# Interface edits in a minibinder against a putative pre-16S rRNA nuclease

Target, a putative pre-16S rRNA nuclease from Chloroflexota: MTILCLDVGDRRIGLAVSDPSNLLAIPLGAIRRTRRESDIDAVIRHATERNADRLAVGMPLSLNGRVGPQARKVNSFIQALGRRTSLPIHRVDERFSTAEAERRLRQAGVEPSRERERVDAAAAAVILQEYLDGLKAAERAEQGSQQP

Starting binder, 69 residues: NDEDEGEEVDPDPLLALMNEVGKNIGMSRAERRRFMRHMREEVAEASPAELREMRRNFRVVAIILPPPQ

In silico complex, binder last:
Amino acid sequence: MTILCLDVGDRRIGLAVSDPSNLLAIPLGAIRRTRRESDIDAVIRHATERNADRLAVGMPLSLNGRVGPQARKVNSFIQALGRRTSLPIHRVDERFSTAEAERRLRQAGVEPSRERERVDAAAAAVILQEYLDGLKAAERAEQGSQQP
Amino acid sequence: NDEDEGEEVDPDPLLALMNEVGKNIGMSRAERRRFMRHMREEVAEASPAELREMRRNFRVVAIILPPPQ
Repeated sequence: MTILCLDVGDRRIGLAVSDPSNLLAIPLGAIRRTRRESDIDAVIRHATERNADRLAVGMPLSLNGRVGPQARKVNSFIQALGRRTSLPIHRVDERFSTAEAERRLRQAGVEPSRERERVDAAAAAVILQEYLDGLKAAERAEQGSQQP
Repeated sequence: NDEDEGEEVDPDPLLALMNEVGKNIGMSRAERRRFMRHMREEVAEASPAELREMRRNFRVVAIILPPPQ
């Protein structure tokens, strides 16, 4: 079972999925947004095709952790999505993920302005990888705290 | 089995890239074996168009994920 991650933007939704062992985030591409209902239909199709048992959604919180206008738009999308699927939806803090993905791609010679869908998919993969790494780190911390 | 480790086991460099990414993000040997088993199945079942997409996506993964310290 996999985790499908969404980076919900105004024009596109970046997509990434974990491998079946939930170890590596893999960029998939992006959904070009049109109408909310068809956007959600596309998300659900991707989740089904990838055997996802969980959805992760990046939350564009401010640096102070406050909810801004973009985070409110993402929350509205999550609420609509939750009415259309029984899959758990987890919010994932996404500090610097899009800017960091763009920076790394530019350093490798990829022009972000020409390859927006790849940038969106990469941002979703960075978000998802941080989430997967956090789960693994939390498991290690629990094992270590139980040692004498 | 064949002890000639110089031959390509993978018909496509994509599997080699996937294996290197797994090592770079710190998968244990057991984790990487499970990961690679799944990836081999996906590559084997993929259409040519899907393979092109997977190559593109995994090159991006290699760029955006940091190497191990």

The target site spans a loop bearing Asp19, Leu23 and Leu24, a strand bearing Ile26 and Pro27, and a helical surface that includes Arg104, Leu105, Arg118 and Ala122. The binder's first two helices meet the loop, and its third lies against the strand and the helical surface.

All structures and binding changes described here are computed predictions, not measurements. Each variant is built on and compared with the template, the best design so far.

(1) Leucine replaces both Val21 in binder helix 1, which touches target Leu24, and Ile63 in helix 3, which touches target Leu105 and Ala108. Judged against the template, the pair confers essentially no change in predicted binding and is not kept. Both leucines retain these contacts, suggesting that similar aliphatic side chains are tolerated.

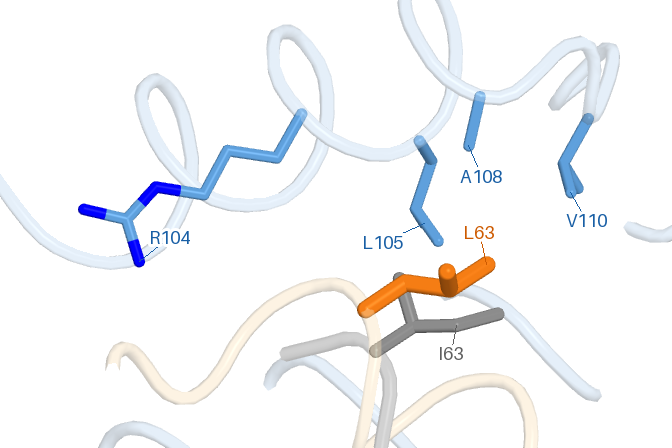
Leucine (orange) in place of binder Ile63 (gray), with target Arg104, Leu105, Ala108 and Val110 (blue). In every panel, a dashed line is a polar contact in that particular model; only those that persist from model to model count as bonds in the text.

(2) Glutamine replaces Pro66, a binder loop residue that grazes target Arg104. The variant behaves in the model as a binder equivalent to the template, which stays. Glutamine is just as peripheral, so the position probably contributes little.

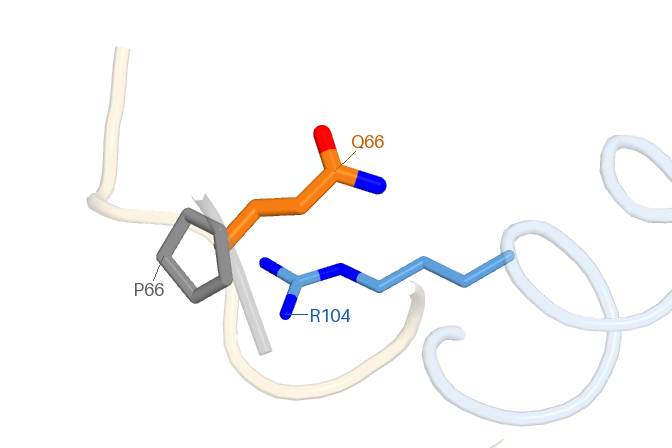
Glutamine in place of binder Pro66, with target Arg104.

(3) Aspartate replaces Glu20 in binder helix 1, which has no stable target contact, and phenylalanine replaces loop residue Leu65, which rests on target Gln129. The variant is predicted to bind far more avidly and becomes the template, carrying both edits forward. Phe65 keeps Gln129 and adds target Leu24 and Val126, while Asp20 stays unengaged. Elsewhere, binder Glu53 gains a salt bridge to target Arg50. The ring plausibly fills a hydrophobic gap, although neither edit is tested alone.

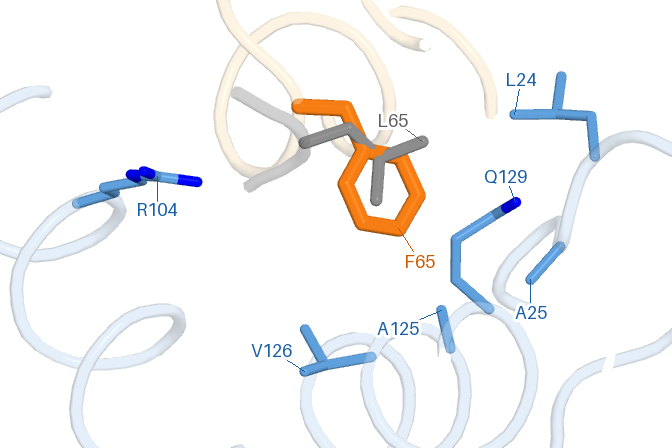
Phenylalanine in place of binder Leu65, with target Leu24, Val126 and Gln129.

(4) Arginine replaces Ile64 in binder helix 3, which packs against target Ala101, Leu105 and Ala122 and makes a backbone hydrogen bond to Arg104. The edit confers greatly diminished predicted binding and is dropped. The binder can no longer be placed reliably, probably because a long, charged side chain suits this nonpolar patch poorly.

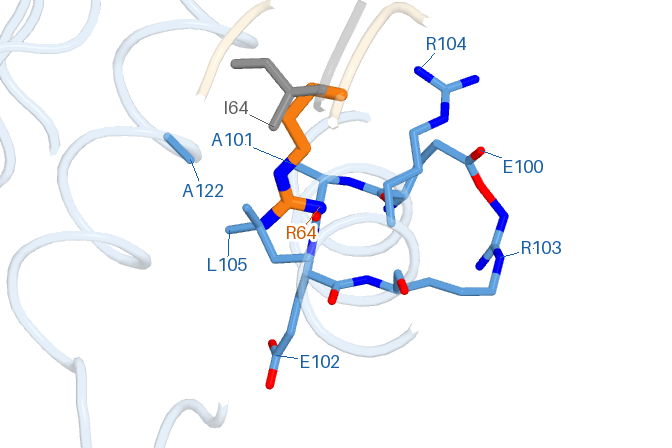
Arginine in place of binder Ile64, overlaid on the template's pose, with target Ala101, Arg104, Leu105 and Ala122.

(5) Valine replaces the same Ile64, and aspartate replaces Gly6, a binder loop residue without a lasting target contact. The variant is modelled as a compromised binder and is set aside. Asp6 finds no partner, Val64 loses target Ala122, and the salt bridge to target Arg50 disappears. Valine's shorter reach may be responsible, but this pair cannot establish that.

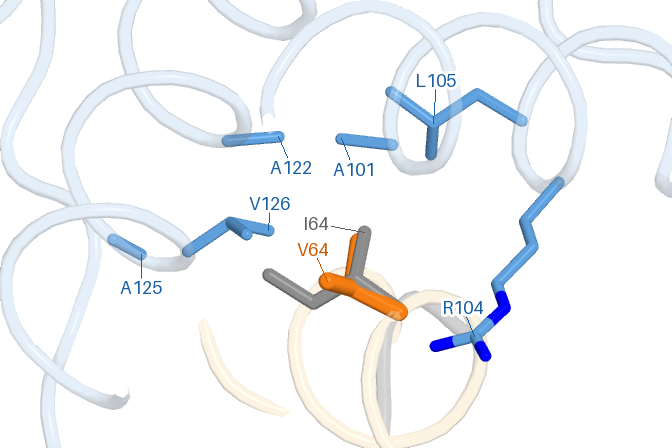
Valine in place of binder Ile64, with target Ala101, Leu105 and Ala122.

(6) Tryptophan replaces binder loop residue Met27, which touches target Leu23, and tyrosine replaces Phe35 in helix 2, which lies against target Asp19 and Leu24. The variant is expected to bind far less avidly than the template. Trp27 adds Leu24, but Tyr35 and binder Ile25 both lose it. Either the bulky indole or the added hydroxyl could disturb packing around the target loop.

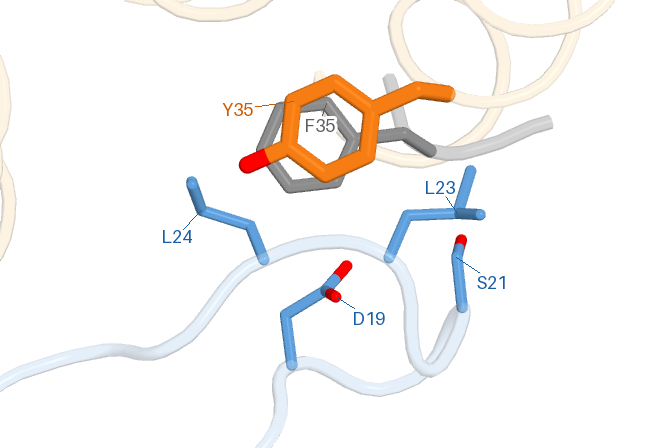
Tyrosine in place of binder Phe35, with target Asp19, Ser21, Leu23 and Leu24.

(7) Valine replaces binder Phe65, which contacts target Leu24, Val126 and Gln129. Judged against the template, the edit confers diminished predicted binding. Valine loses those partners and only brushes target Arg104, supporting the inference that this position needs a large side chain.

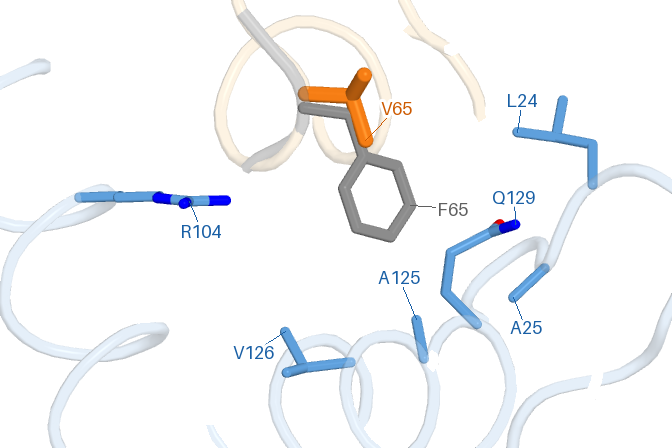
Valine in place of binder Phe65, with target Leu24, Arg104, Val126 and Gln129.

(8) Tyrosine replaces Asn57 in binder helix 3, which rests on target Pro27 and hydrogen-bonds to its backbone. The variant behaves in the model as a weaker binder. Tyr57 touches target Pro27 and Leu28 and moves the hydrogen bond to the Leu28 backbone. However, binder Glu53 loses target Arg50 and binder Val60 loses target Arg118, so accommodating the ring may shift the helix.

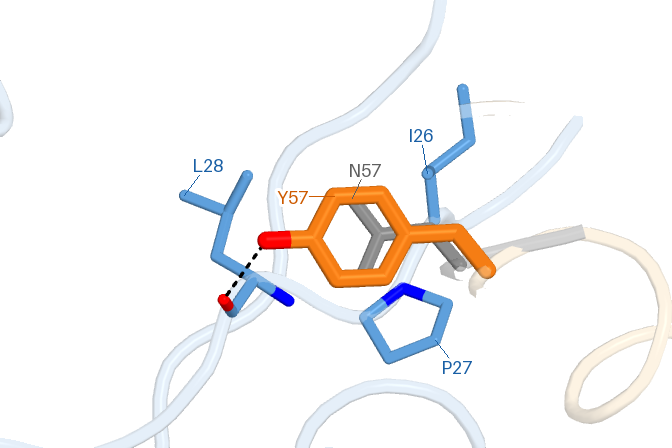
Tyrosine in place of binder Asn57, with target Ile26, Pro27 and Leu28.

(9) Histidine replaces binder Phe35, the ring against target Asp19 and Leu24. The variant is predicted to bind far less avidly than the template. His35 keeps Leu24 and hydrogen-bonds to Asp19, but binder Val60 and Val61 lose target Pro27 and Leu24, respectively. The hydrogen bond apparently cannot substitute for a larger, nonpolar ring.

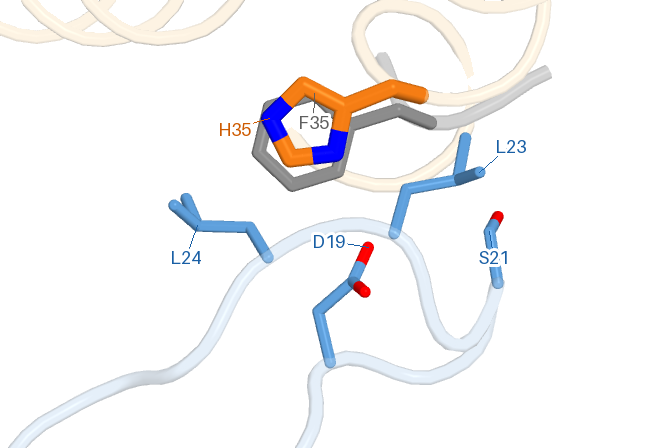
Histidine in place of binder Phe35, with target Asp19 and Leu24.

(10) Arginine replaces binder Phe35, again beside target Asp19 and Leu24. The edit confers sharply diminished computed binding. No dependable bound arrangement emerges, despite the possibility of pairing with Asp19. Hydrophobic packing seems to matter more here than complementary charge.

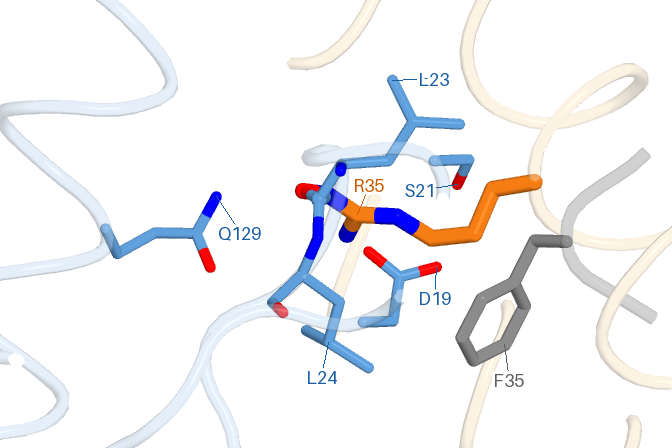
Arginine in place of binder Phe35, with target Asp19, Leu24 and Gln129.

(11) Valine in place of binder Ile64, which contacts target Ala101, Leu105 and Ala122, is now the only edit. The variant is modelled as a severely compromised binder. Ala122 and the salt bridge to target Arg50 are again lost, suggesting that valine underfills the patch. The contacts do not explain why the penalty exceeds that of variant 5.

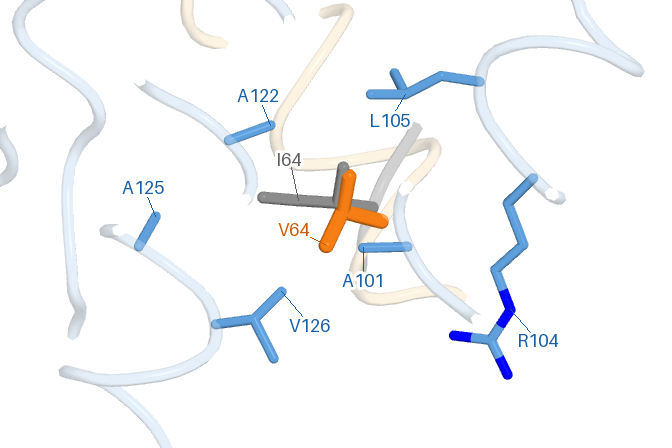
Valine in place of binder Ile64, with target Ala101, Arg104, Leu105 and Ala122.

(12) Leucine replaces binder Ile64 on the same nonpolar patch. The variant is expected to bind about as well as the template, and isoleucine stays. Leu64 trades target Leu105 for Val126 while keeping Ala101, Ala122 and the backbone hydrogen bond. Sufficient aliphatic bulk appears more important than the branching pattern.

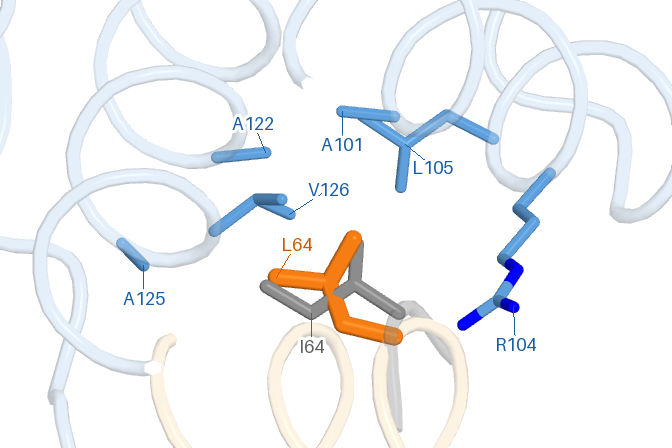
Leucine in place of binder Ile64, with target Ala101, Leu105, Ala122 and Val126.

(13) Phenylalanine replaces binder Val21, which touches target Leu24, and tryptophan replaces Met39 in helix 2, which skims target Asp19 and Pro20. Together they confer greatly diminished predicted binding. Phe21 keeps Leu24 and Trp39 reaches target Ile26, but binder His38 loses its hydrogen bond to target Ser21, and Glu53 its salt bridge. Crowding by either ring is a possible cause.

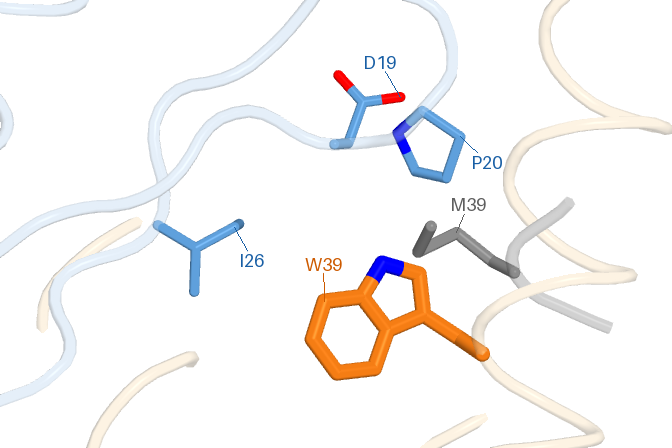
Tryptophan in place of binder Met39, with target Asp19, Pro20 and Ile26.

(14) Glutamate replaces binder Ile63, which in this template lies against target Arg104, Leu105 and Ala108. The variant behaves in the model as an improved binder and becomes the template. Glu63 retains Leu105 and Ala108 and forms a salt bridge with target Arg118, while a close approach between binder Arg56 and that arginine disappears. Better charge matching probably accounts for the gain.

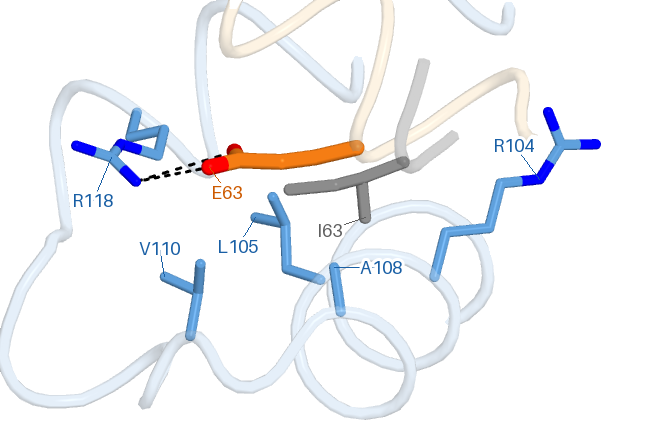
Glutamate in place of binder Ile63, with target Leu105, Ala108 and Arg118.

(15) In binder helix 2, glutamine replaces Glu31, which touches target Leu23 and forms a salt bridge with Lys136, and arginine replaces the lightly engaged Met39. The variant is predicted to bind far less avidly than the template. Gln31 keeps only Leu23, and Arg39 pairs with target Asp19, while the polar links to target Ser21 and Arg50 vanish. The new salt bridge seems not to offset these losses, though the edits' effects cannot be separated.

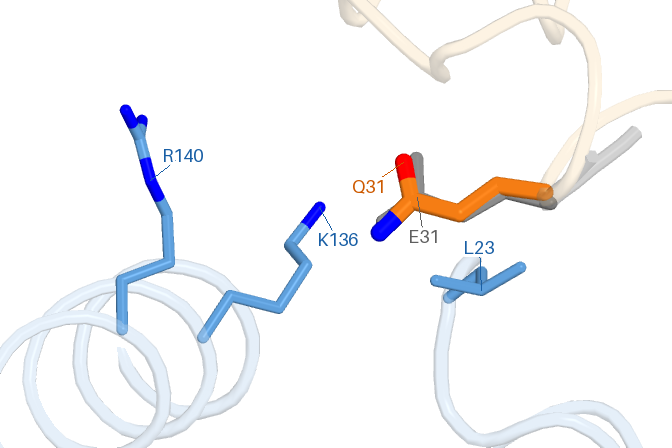
Glutamine in place of binder Glu31, with target Leu23, Lys136 and Arg140.

(16) Leucine replaces Val60 in binder helix 3, which touches target Pro27 and Arg118. The edit confers no appreciable change in predicted binding and is not kept. Leu60 has the same partners, suggesting room for a larger side chain but no benefit from it.

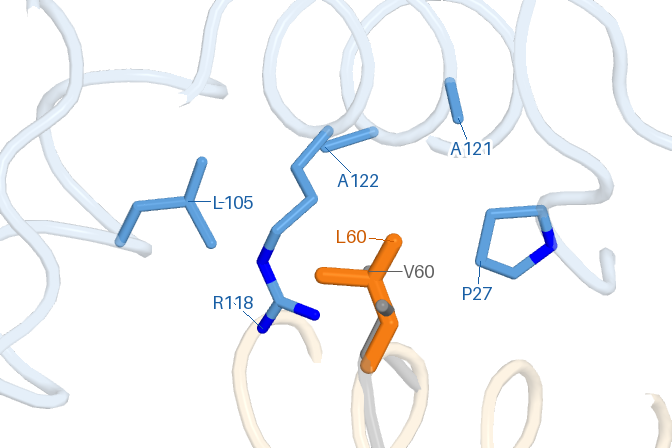
Leucine in place of binder Val60, with target Pro27 and Arg118.

(17) Leucine replaces binder Met39, at the fringe of target Asp19 and Pro20. The variant is modelled as a compromised binder. Leu39 has no persistent target contact, and binder Phe58 loses target Leu24. Methionine may support neighboring packing, since its own slight contacts hardly explain the decline.

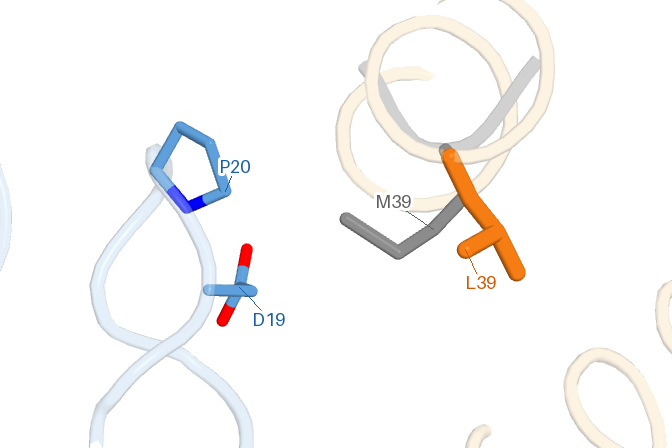
Leucine in place of binder Met39, with target Asp19 and Pro20.

(18) Alanine replaces Val61 in binder helix 3, which contacts target Leu24, Ile26 and Pro27. The variant is expected to bind more avidly and becomes the template. Ala61 touches only Pro27, while binder Asn57 gains packing against target Pro27 and Leu28. The smaller side chain may let the helix settle better along the strand.

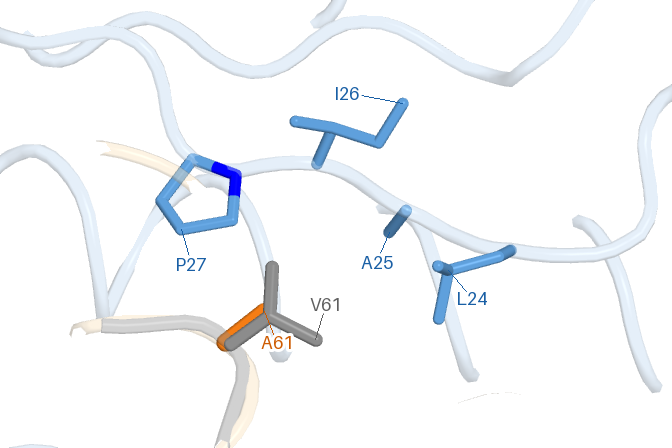
Alanine in place of binder Val61, with target Leu24, Ile26 and Pro27.

Variant 18 is the best design overall, with predicted binding far better than that of the starting binder. It carries aspartate in place of Glu20, alanine in place of Val61, glutamate in place of Ile63 and phenylalanine in place of Leu65.

Final sequence: NDEDEGEEVDPDPLLALMNDVGKNIGMSRAERRRFMRHMREEVAEASPAELREMRRNFRVAAEIFPPPQ

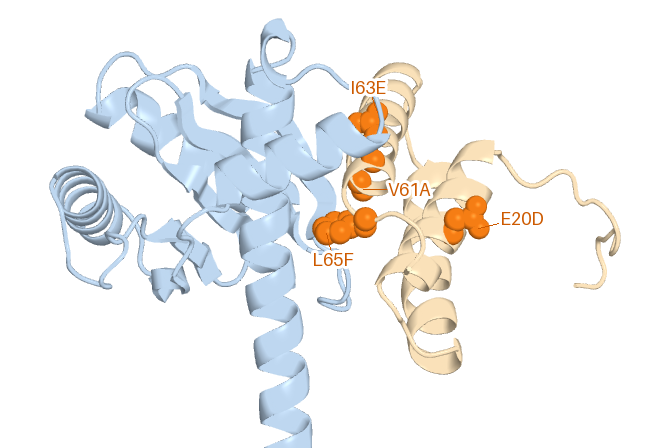
The final complex, with the target in pale blue, the binder in pale orange and the side chains that differ from the start as orange spheres.

The predictions favor a binder with well-fitted hydrophobic anchors: phenylalanine at position 35 against target Asp19 and Leu24, isoleucine or leucine at 64 reaching target Ala122, and phenylalanine at 65 spanning target Leu24 and Gln129. Binder Val21, Ile25, Met27 and Phe58 complete the nonpolar cover of target Leu23 and Leu24. Along the target strand, compact binder residues are preferred, namely alanine at 61 and asparagine at 57, while 60 accepts valine or leucine.

Around this core, the favored design sets glutamates against the target's basic residues: binder Glu63 with Arg118, Glu53 with Arg50, and Glu31 with Lys136 and Arg140, although only Glu63 is tested alone. The predictions favor keeping methionine at 39 and avoiding polar or charged side chains at 35, arginine at 64, valine at 64 or 65, and tyrosine at 57.